# Side-chain changes in an antibody Fv modelled against a Thalassobaculum carrier domain-containing protein

The starting design is an antibody Fv, made of heavy-chain (HC) and light-chain (LC) variable domains, set against a carrier domain-containing protein from Thalassobaculum. All structures and binding effects described here come from computation, not from experiment.

Target: MSAERFETVCAVVAETLDVDRAEIDADTCSATLPLWDSLAHLMIINAVEKRFDIVLPRRDAYTVRNVGELAGLVDRQLATGA

Starting design: VH: EVQLQESGAELMKPGASVKISCKATGYNFTRSNIEWIKQRPGHSLEWIGEIVLMFNFTYYNEKVKGKVTFTADASSNTAYMQLSSLTSEDSAVYYCARAQAGLDYWGQGTTLTVSS VL: DIELTQSPATLSVTPGDSVSLSCRASQSVGYFLHWYQQKSHESPRLLIKYASTLMSGIPSRFSGSGSGTDFTLSINSVETEDFGVYFCQQTYYGPPTFGGGTKLDIK

Predicted starting complex, target first:
Amino acid sequence: MSAERFETVCAVVAETLDVDRAEIDADTCSATLPLWDSLAHLMIINAVEKRFDIVLPRRDAYTVRNVGELAGLVDRQLATGA
Amino acid sequence: EVQLQESGAELMKPGASVKISCKATGYNFTRSNIEWIKQRPGHSLEWIGEIVLMFNFTYYNEKVKGKVTFTADASSNTAYMQLSSLTSEDSAVYYCARAQAGLDYWGQGTTLTVSS
Amino acid sequence: DIELTQSPATLSVTPGDSVSLSCRASQSVGYFLHWYQQKSHESPRLLIKYASTLMSGIPSRFSGSGSGTDFTLSINSVETEDFGVYFCQQTYYGPPTFGGGTKLDIK
Repeated sequence: MSAERFETVCAVVAETLDVDRAEIDADTCSATLPLWDSLAHLMIINAVEKRFDIVLPRRDAYTVRNVGELAGLVDRQLATGA
Repeated sequence: EVQLQESGAELMKPGASVKISCKATGYNFTRSNIEWIKQRPGHSLEWIGEIVLMFNFTYYNEKVKGKVTFTADASSNTAYMQLSSLTSEDSAVYYCARAQAGLDYWGQGTTLTVSS
Repeated sequence: DIELTQSPATLSVTPGDSVSLSCRASQSVGYFLHWYQQKSHESPRLLIKYASTLMSGIPSRFSGSGSGTDFTLSINSVETEDFGVYFCQQTYYGPPTFGGGTKLDIK
């Protein structure tokens, strides 16, 4: 996974949650960031799908556990021709 | 102080059903997934499935579909796994675990013995 | 399902030795590979997340490396409390899968 792609995912998450980019790292998740509720989760998935022009598999989208996993899922989806 | 406390060991007869509980403390229960893991002597750890508590969705390993049901009670911070139509192959230690980056906290395990 | 092959199955060492445990995936799992330690009669404990990130509270003699298909857990100067079974787990593809384990035994 490229550092540039990981940074883009973090930026999308920060923008969607309306928080400073500095609050987002690979471990950031709903458990560590109260603003990341169920609605925010869906908004994050949608924003990532739009940014990268991909469609994430539904199970993966619902089960992703943190920003690092989200970035990895984006990488996987781009590699398989989303 | 994240802790996952499972229910006690079970001795069951073939054909019965059992419900194992997993009580979570020390974190916001609905903000992490709970995964269930089976460990038989002489076998690897096996992912049974997960409950996505934020959405109350369940996903099962295809190998156990029809045998296992996950539920949860957010008011008591407790997840449950029910196993039905028990056979000797269900004898194992069953763990619940919190899924973050990997399985960062595990229950103590529930030993299930299905005697013939 | 992604197969994870751990080798060796058993590794016998004397305290103070340094060791490397291997985990090989049947196809690339990126960095989504985690290492667990299980001591006798205990639950597994997460040691390393994402191939190389050491969990809080885990001694610095543990380290992880690799990406894609080939991963290594290293223990620099094994201590007596390190004996047990080590499992790798991938979380890149569903279902998540575990390796068969490497038992680290006293020689």

Numbering is sequential along each chain rather than by an antibody scheme, and residues without an HC or LC prefix belong to the target.

The HC first loop meets the stretch from Ser30 to Asp37, while the second covers Ser38, His41, Leu42, Tyr62 and Thr63. HC Glu35 and HC Glu50 form salt bridges with Arg65, and the latter also pairs with Arg59. The LC lies along the helix running from Gly68 to Arg76 and reaches Asp27 and Asn66. This design is the first lead.

## Candidate 1: HC 35 and 57

HC glutamate 35, which pairs with Arg65, changes to arginine, and HC phenylalanine 57, which rests on Tyr62, to tryptophan. The predicted verdict is strongly detrimental. HC Arg35 finds no stable partner, and HC Trp57 lies against Arg59 instead of Tyr62. Reversing a charge beside Arg65 is a plausible cause, although the two changes are not separated.

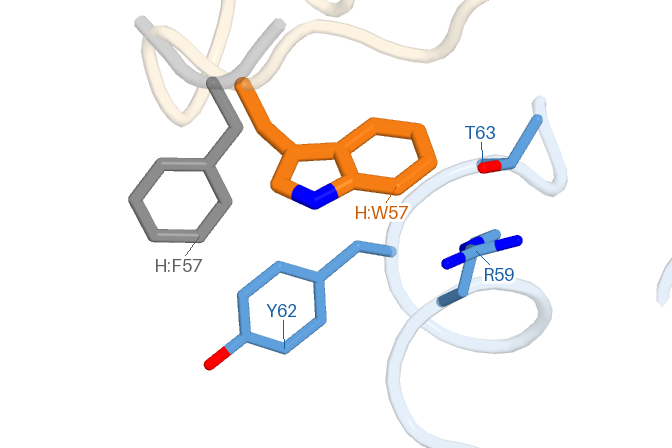
HC phenylalanine 57 to tryptophan near Arg59, Tyr62 and Thr63, with the old side chain gray, the new one orange and target residues blue. In every panel, a dashed line is a polar contact in that particular model; the text follows the consensus of the predictions, so the two can differ.

## Candidate 2: HC 31

HC arginine 31, which hydrogen-bonds to the backbone of Ser30, Pro34 and Trp36, changes to asparagine. The change is predicted to hurt binding severely. The model no longer places the Fv reliably. Asparagine probably lacks the reach and the array of donors that let arginine engage these backbone groups together.

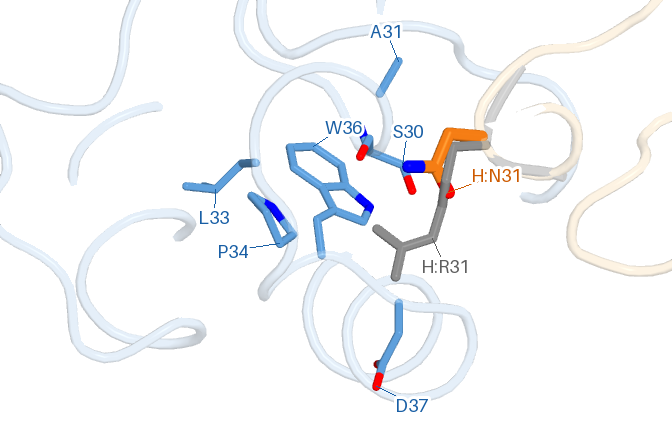
HC arginine 31 to asparagine, overlaid on the earlier design's pose, with Ser30, Ala31, Pro34, Trp36 and Asp37.

## Candidate 3: HC 101

HC alanine 101, a third-loop residue that only grazes Asn66, changes to serine. With serine, predicted affinity rises, and this candidate becomes the current lead. The hydroxyl-bearing residue hydrogen-bonds to Asp27 and Asn66, while neighboring HC Gln100 gains contact with Cys29 and a backbone hydrogen bond to Asn66. Serine appears to satisfy these polar loop residues while adding little bulk.

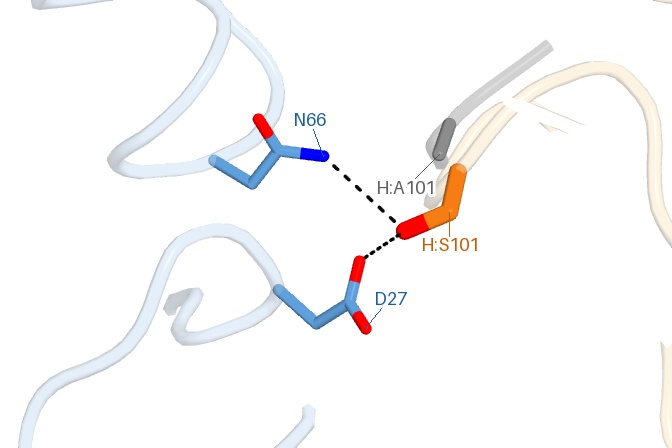
HC alanine 101 to serine, with Asp27 and Asn66.

## Candidate 4: LC 92

LC tyrosine 92, which lies against Gly72 and Arg76 and bonds to the latter through its backbone, changes to phenylalanine. The computed call is neutral, and the lead stands. The Arg76 contacts persist, suggesting that the hydroxyl is dispensable. The Gly72 contact and the HC Ser101 hydrogen bonds drop out without evident cost, a caution against reading too much into individual contacts.

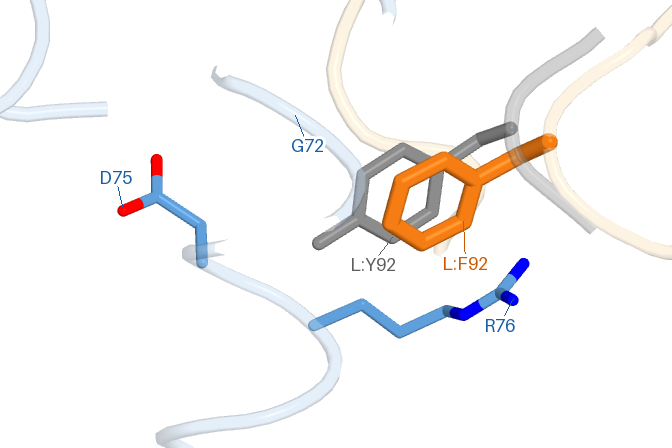
LC tyrosine 92 to phenylalanine, with Gly72, Asp75 and Arg76.

## Candidate 5: HC 56

HC asparagine 56, in the second loop but without a lasting target contact, changes to aspartate. The predicted verdict is inconsequential, and the change is not kept. Aspartate also stays clear of the target, so its charge presumably has little to act on.

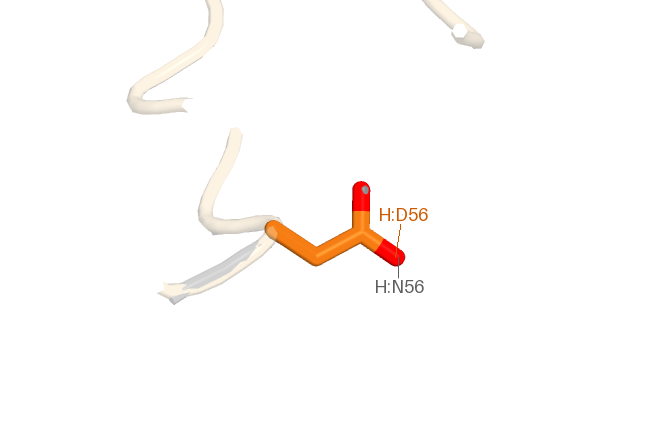
HC asparagine 56 to aspartate, with no target residue near enough to draw.

## Candidate 6: HC 31 and 55

HC arginine 31 changes to serine, and HC phenylalanine 55 to asparagine. The former binds the backbone around Pro34, and the latter covers Ser38, His41, Leu42 and Tyr62. The pair is predicted to hurt binding greatly. No dependable binding orientation emerges. Losing the arginine could suffice, as candidate 2 suggests, so the cost of the polar residue at HC 55 is unknown.

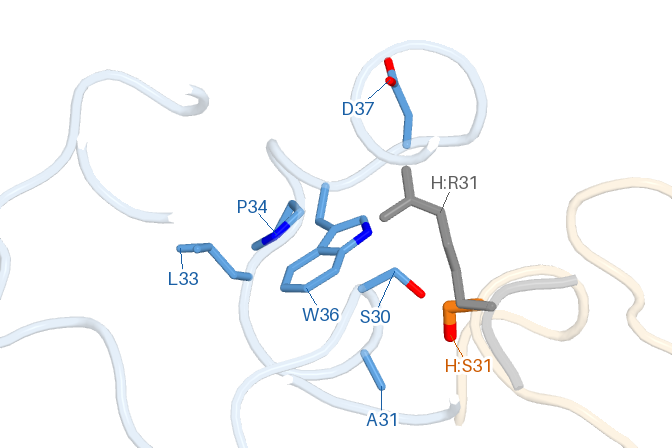
HC arginine 31 to serine, with Ser30, Ala31, Pro34, Trp36 and Asp37.

## Candidate 7: HC 31 and 99, LC 92 and 93

HC arginine 31 changes to phenylalanine, HC alanine 99 to aspartate, LC tyrosine 92 to leucine and LC tyrosine 93 to phenylalanine. The arginine grips the target backbone, the alanine touches Arg65, and both tyrosines meet Arg76. With these changes, predicted affinity falls steeply.

HC Phe31 touches Ser30 and Ala31, but its side chain cannot donate hydrogen bonds. HC Asp99 scarcely reaches Arg65, which loses its salt bridges to HC Glu35 and HC Glu50. LC Leu92 stays on Arg76, whereas LC Phe93 disengages. Several of these losses may contribute.

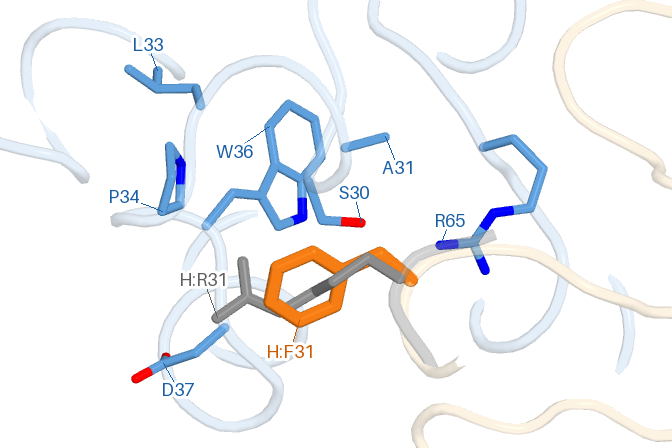
HC arginine 31 to phenylalanine, with Ser30, Ala31, Pro34, Trp36, Asp37 and Arg65.

## Candidate 8: LC 92

LC tyrosine 92, resting on Gly72 and Arg76, changes to glutamate. The computed call is unfavorable. Glutamate keeps the backbone hydrogen bond and forms a salt bridge with Arg76, but gives up the packing. Since phenylalanine is tolerated, a ring against the arginine seems more valuable here than an opposite charge.

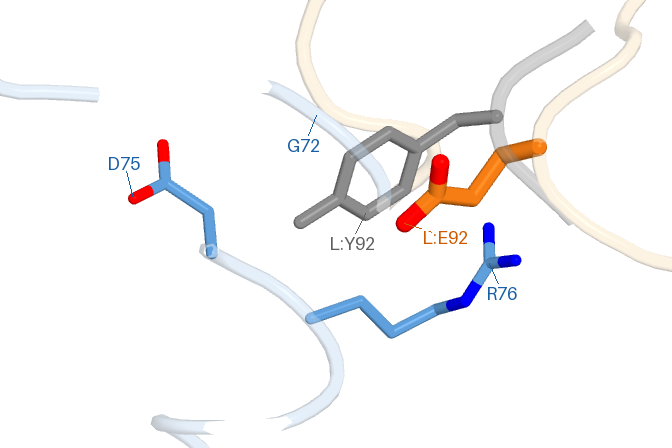
LC tyrosine 92 to glutamate, with Gly72, Asp75 and Arg76.

## Candidate 9: HC 32 and 59, LC 49 and 92

HC serine 32, which brushes Ala31, changes to alanine, and HC tyrosine 59, lying on Arg59 and Thr63, to valine. LC lysine 49, a framework partner of Asp27, changes to leucine, and LC tyrosine 92, on Arg76, to aspartate. The predicted verdict is strongly detrimental. The placement of the Fv becomes uncertain, perhaps because aromatic surfaces and a salt bridge are removed together.

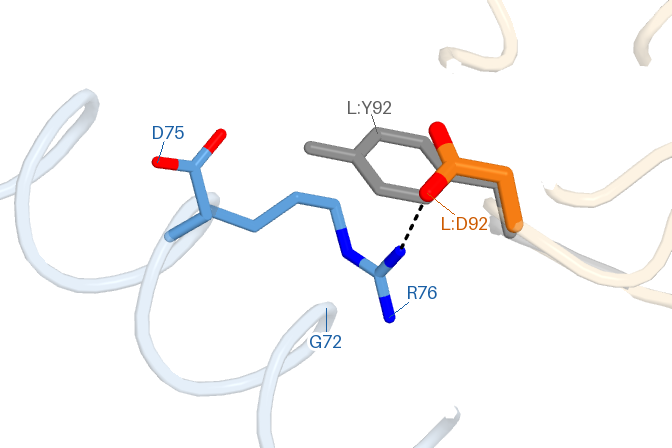
LC tyrosine 92 to aspartate, with Gly72, Asp75 and Arg76.

## Candidate 10: LC 32

LC phenylalanine 32, which lies on the helix at Gly68, Glu69 and Gly72, changes to tyrosine. The change is predicted to hurt binding severely. Tyrosine hydrogen-bonds to the backbone of both glycines but no longer rests on Glu69. These contacts do not readily explain so large a loss. Glycines allow a ring very close to a helix, and there may be little room for a hydroxyl.

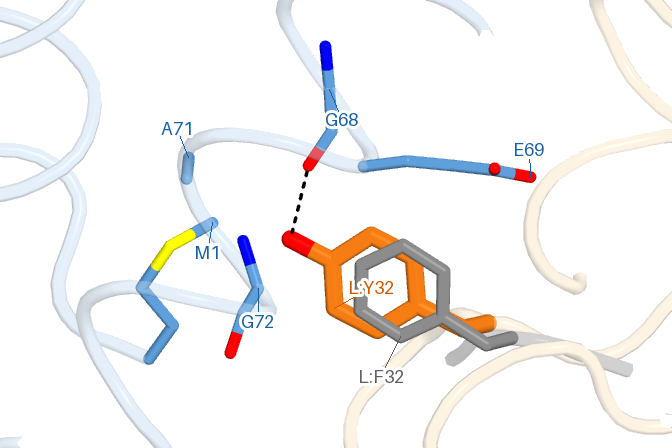
LC phenylalanine 32 to tyrosine, with Met1, Gly68, Glu69, Ala71 and Gly72.

## Candidate 11: LC 55 and 96

LC methionine 55 changes to leucine, and LC proline 96 to arginine. Neither original residue holds a target contact. With both changes, predicted affinity rises, and the pair enters the current lead.

LC Arg96 forms a salt bridge with Glu69 and a hydrogen bond to the Thr63 backbone. It also lies against the like-charged Arg65, whose bridge to HC Glu50 is lost. LC Leu55 stays off the target, so the arginine is the likelier contributor, though it is not tested alone.

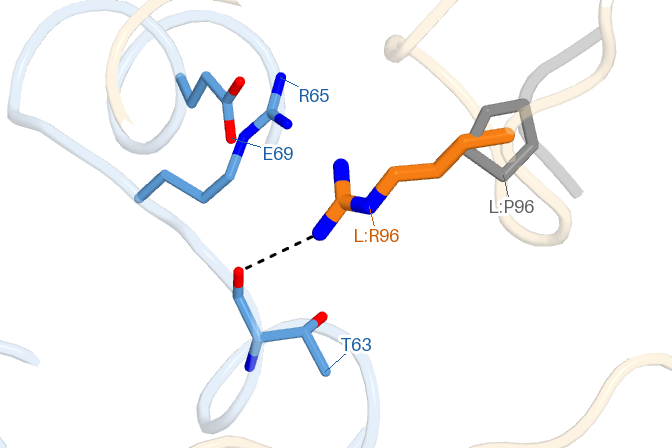
LC proline 96 to arginine, with Thr63, Arg65 and Glu69.

## Candidate 12: HC 50 and 101

HC glutamate 50, now resting on Thr63, changes to glycine, and HC serine 101, bonded to Asp27 and Asn66, to histidine. The computed call is highly unfavorable. HC Gly50 loses touch with the target, while HC His101 still bonds to Asn66 and reaches the Asp27 backbone. A cavity, loss of negative charge near the interface arginines, or crowding by histidine could each be responsible.

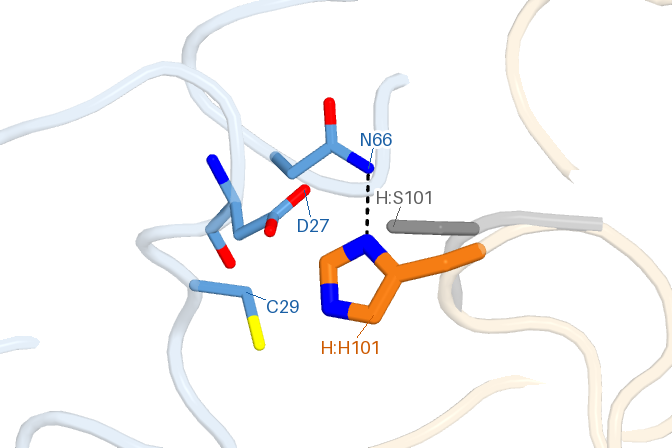
HC serine 101 to histidine, with Asp27, Cys29 and Asn66.

## Candidate 13: HC 53

HC leucine 53, a second-loop residue with no persistent target contact, changes to proline. The predicted verdict is beneficial, and proline joins the current lead. It makes no contact either, and HC Met54 loses its contact with His41. The contacts do not account for the gain, although proline may stiffen the loop in a useful shape.

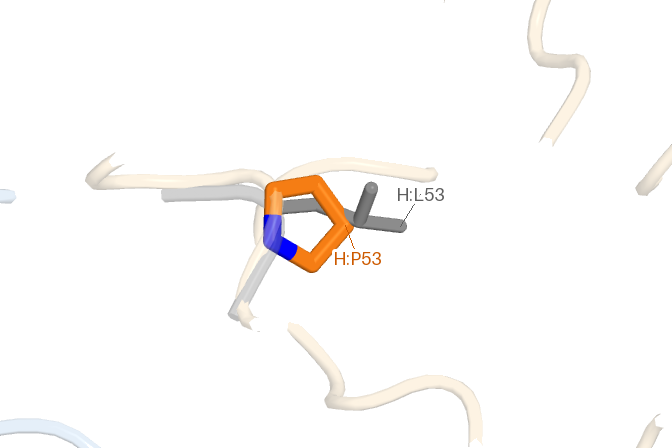
HC leucine 53 to proline, with no target residue near enough to draw.

## Candidate 14: HC 50 and 59, LC 49 and 92

HC glutamate 50 changes to leucine, HC tyrosine 59 to isoleucine, LC lysine 49 to leucine and LC tyrosine 92 to serine. The original residues engage Thr63, Arg59, Asp27 and Arg76, respectively. The combination is predicted to hurt binding greatly. The model settles on no trustworthy arrangement. As in candidate 9, support is withdrawn across both chains, and no single change can be blamed.

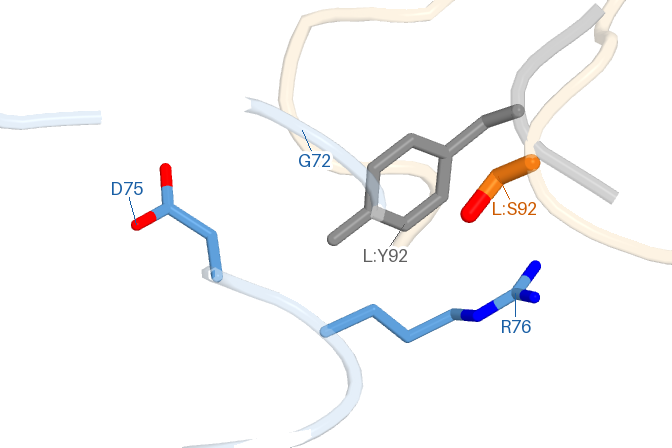
LC tyrosine 92 to serine, with Gly72, Asp75 and Arg76.

## Candidate 15: HC 28

HC asparagine 28, a first-loop residue that stays off the target, changes to threonine. With threonine, predicted affinity stays about where it was, and the lead is unchanged. Nearby HC Arg31 gains packing against Pro34, but threonine itself finds no partner, which probably explains the tolerance.

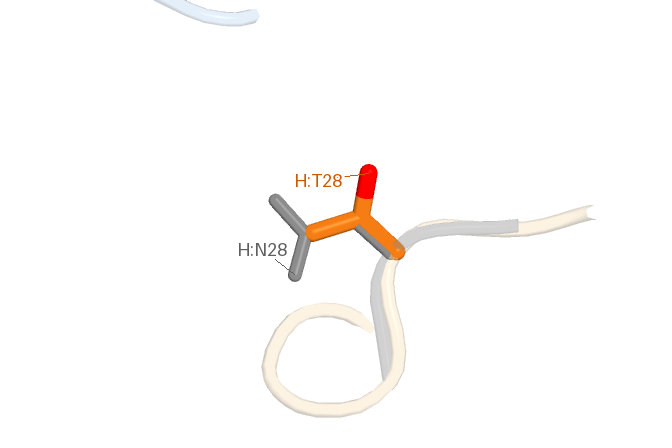
HC asparagine 28 to threonine, with no target residue near enough to draw.

## Candidate 16: HC 28, 55 and 56, LC 50

HC asparagine 28 changes to threonine and HC asparagine 56 to aspartate, both away from the target. HC phenylalanine 55, covering Ser38, His41, Leu42 and Tyr62, changes to leucine, and LC tyrosine 50, hydrogen-bonded to Asn66, to arginine. The computed call is favorable, and the whole set is carried forward.

LC Arg50 joins LC Lys49 in pairing with Asp27. HC Leu55 keeps its patch except for Leu42, HC Met54 gains Ser30 and His41, and LC Thr91 bonds to Glu69. The HC 28 and HC 56 changes are each neutral alone, so the gain probably comes from the arginine, the leucine or both.

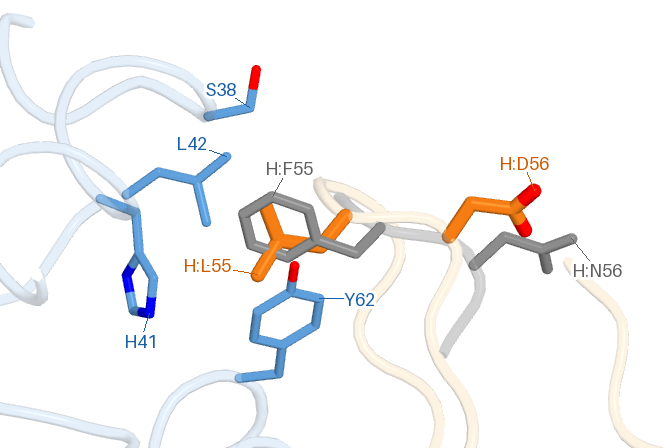
HC phenylalanine 55 to leucine and HC asparagine 56 to aspartate, with Ser38, His41, Leu42 and Tyr62.

## The final design and what the target favors

Candidate 16 is the best design overall, with a confidently modelled interface and far better predicted binding than the start. It carries HC Thr28, HC Pro53, HC Leu55, HC Asp56 and HC Ser101, together with LC Arg50, LC Leu55 and LC Arg96.

Final design: VH: EVQLQESGAELMKPGASVKISCKATGYTFTRSNIEWIKQRPGHSLEWIGEIVPMLDFTYYNEKVKGKVTFTADASSNTAYMQLSSLTSEDSAVYYCARAQSGLDYWGQGTTLTVSS VL: DIELTQSPATLSVTPGDSVSLSCRASQSVGYFLHWYQQKSHESPRLLIKRASTLLSGIPSRFSGSGSGTDFTLSINSVETEDFGVYFCQQTYYGPRTFGGGTKLDIK

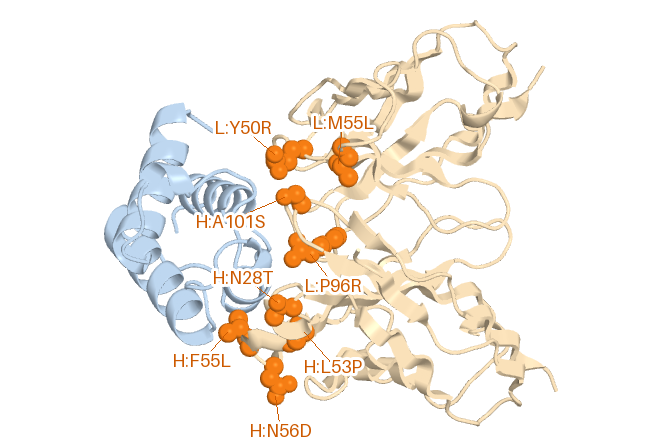
The final complex, with the target pale blue, the binder pale orange and side chains that differ from the start as orange spheres.

The predictions favor arginine at HC 31 for the backbone of Ser30, Pro34 and Trp36, phenylalanine at LC 32 against the helix glycines, and an aromatic ring at LC 92 on Arg76. They also favor a small hydroxyl-bearing residue at HC 101 between Asp27 and Asn66, and proline at HC 53.

Evidence from combined changes supports positive side chains at LC 49 and LC 50 for Asp27 and at LC 96 for Glu69. It likewise supports keeping glutamates at HC 35 and HC 50 near Arg65 and Thr63, a hydrophobic residue at HC 55 over His41 and Tyr62, and aromatics at HC 57 and HC 59 near Arg59.

The predictions disfavor replacing HC Arg31, adding a hydroxyl to LC Phe32, exchanging the LC 92 ring for an acid, or removing several established contacts at once. An added hydrogen bond or salt bridge does not by itself improve predicted binding, especially where it displaces close packing.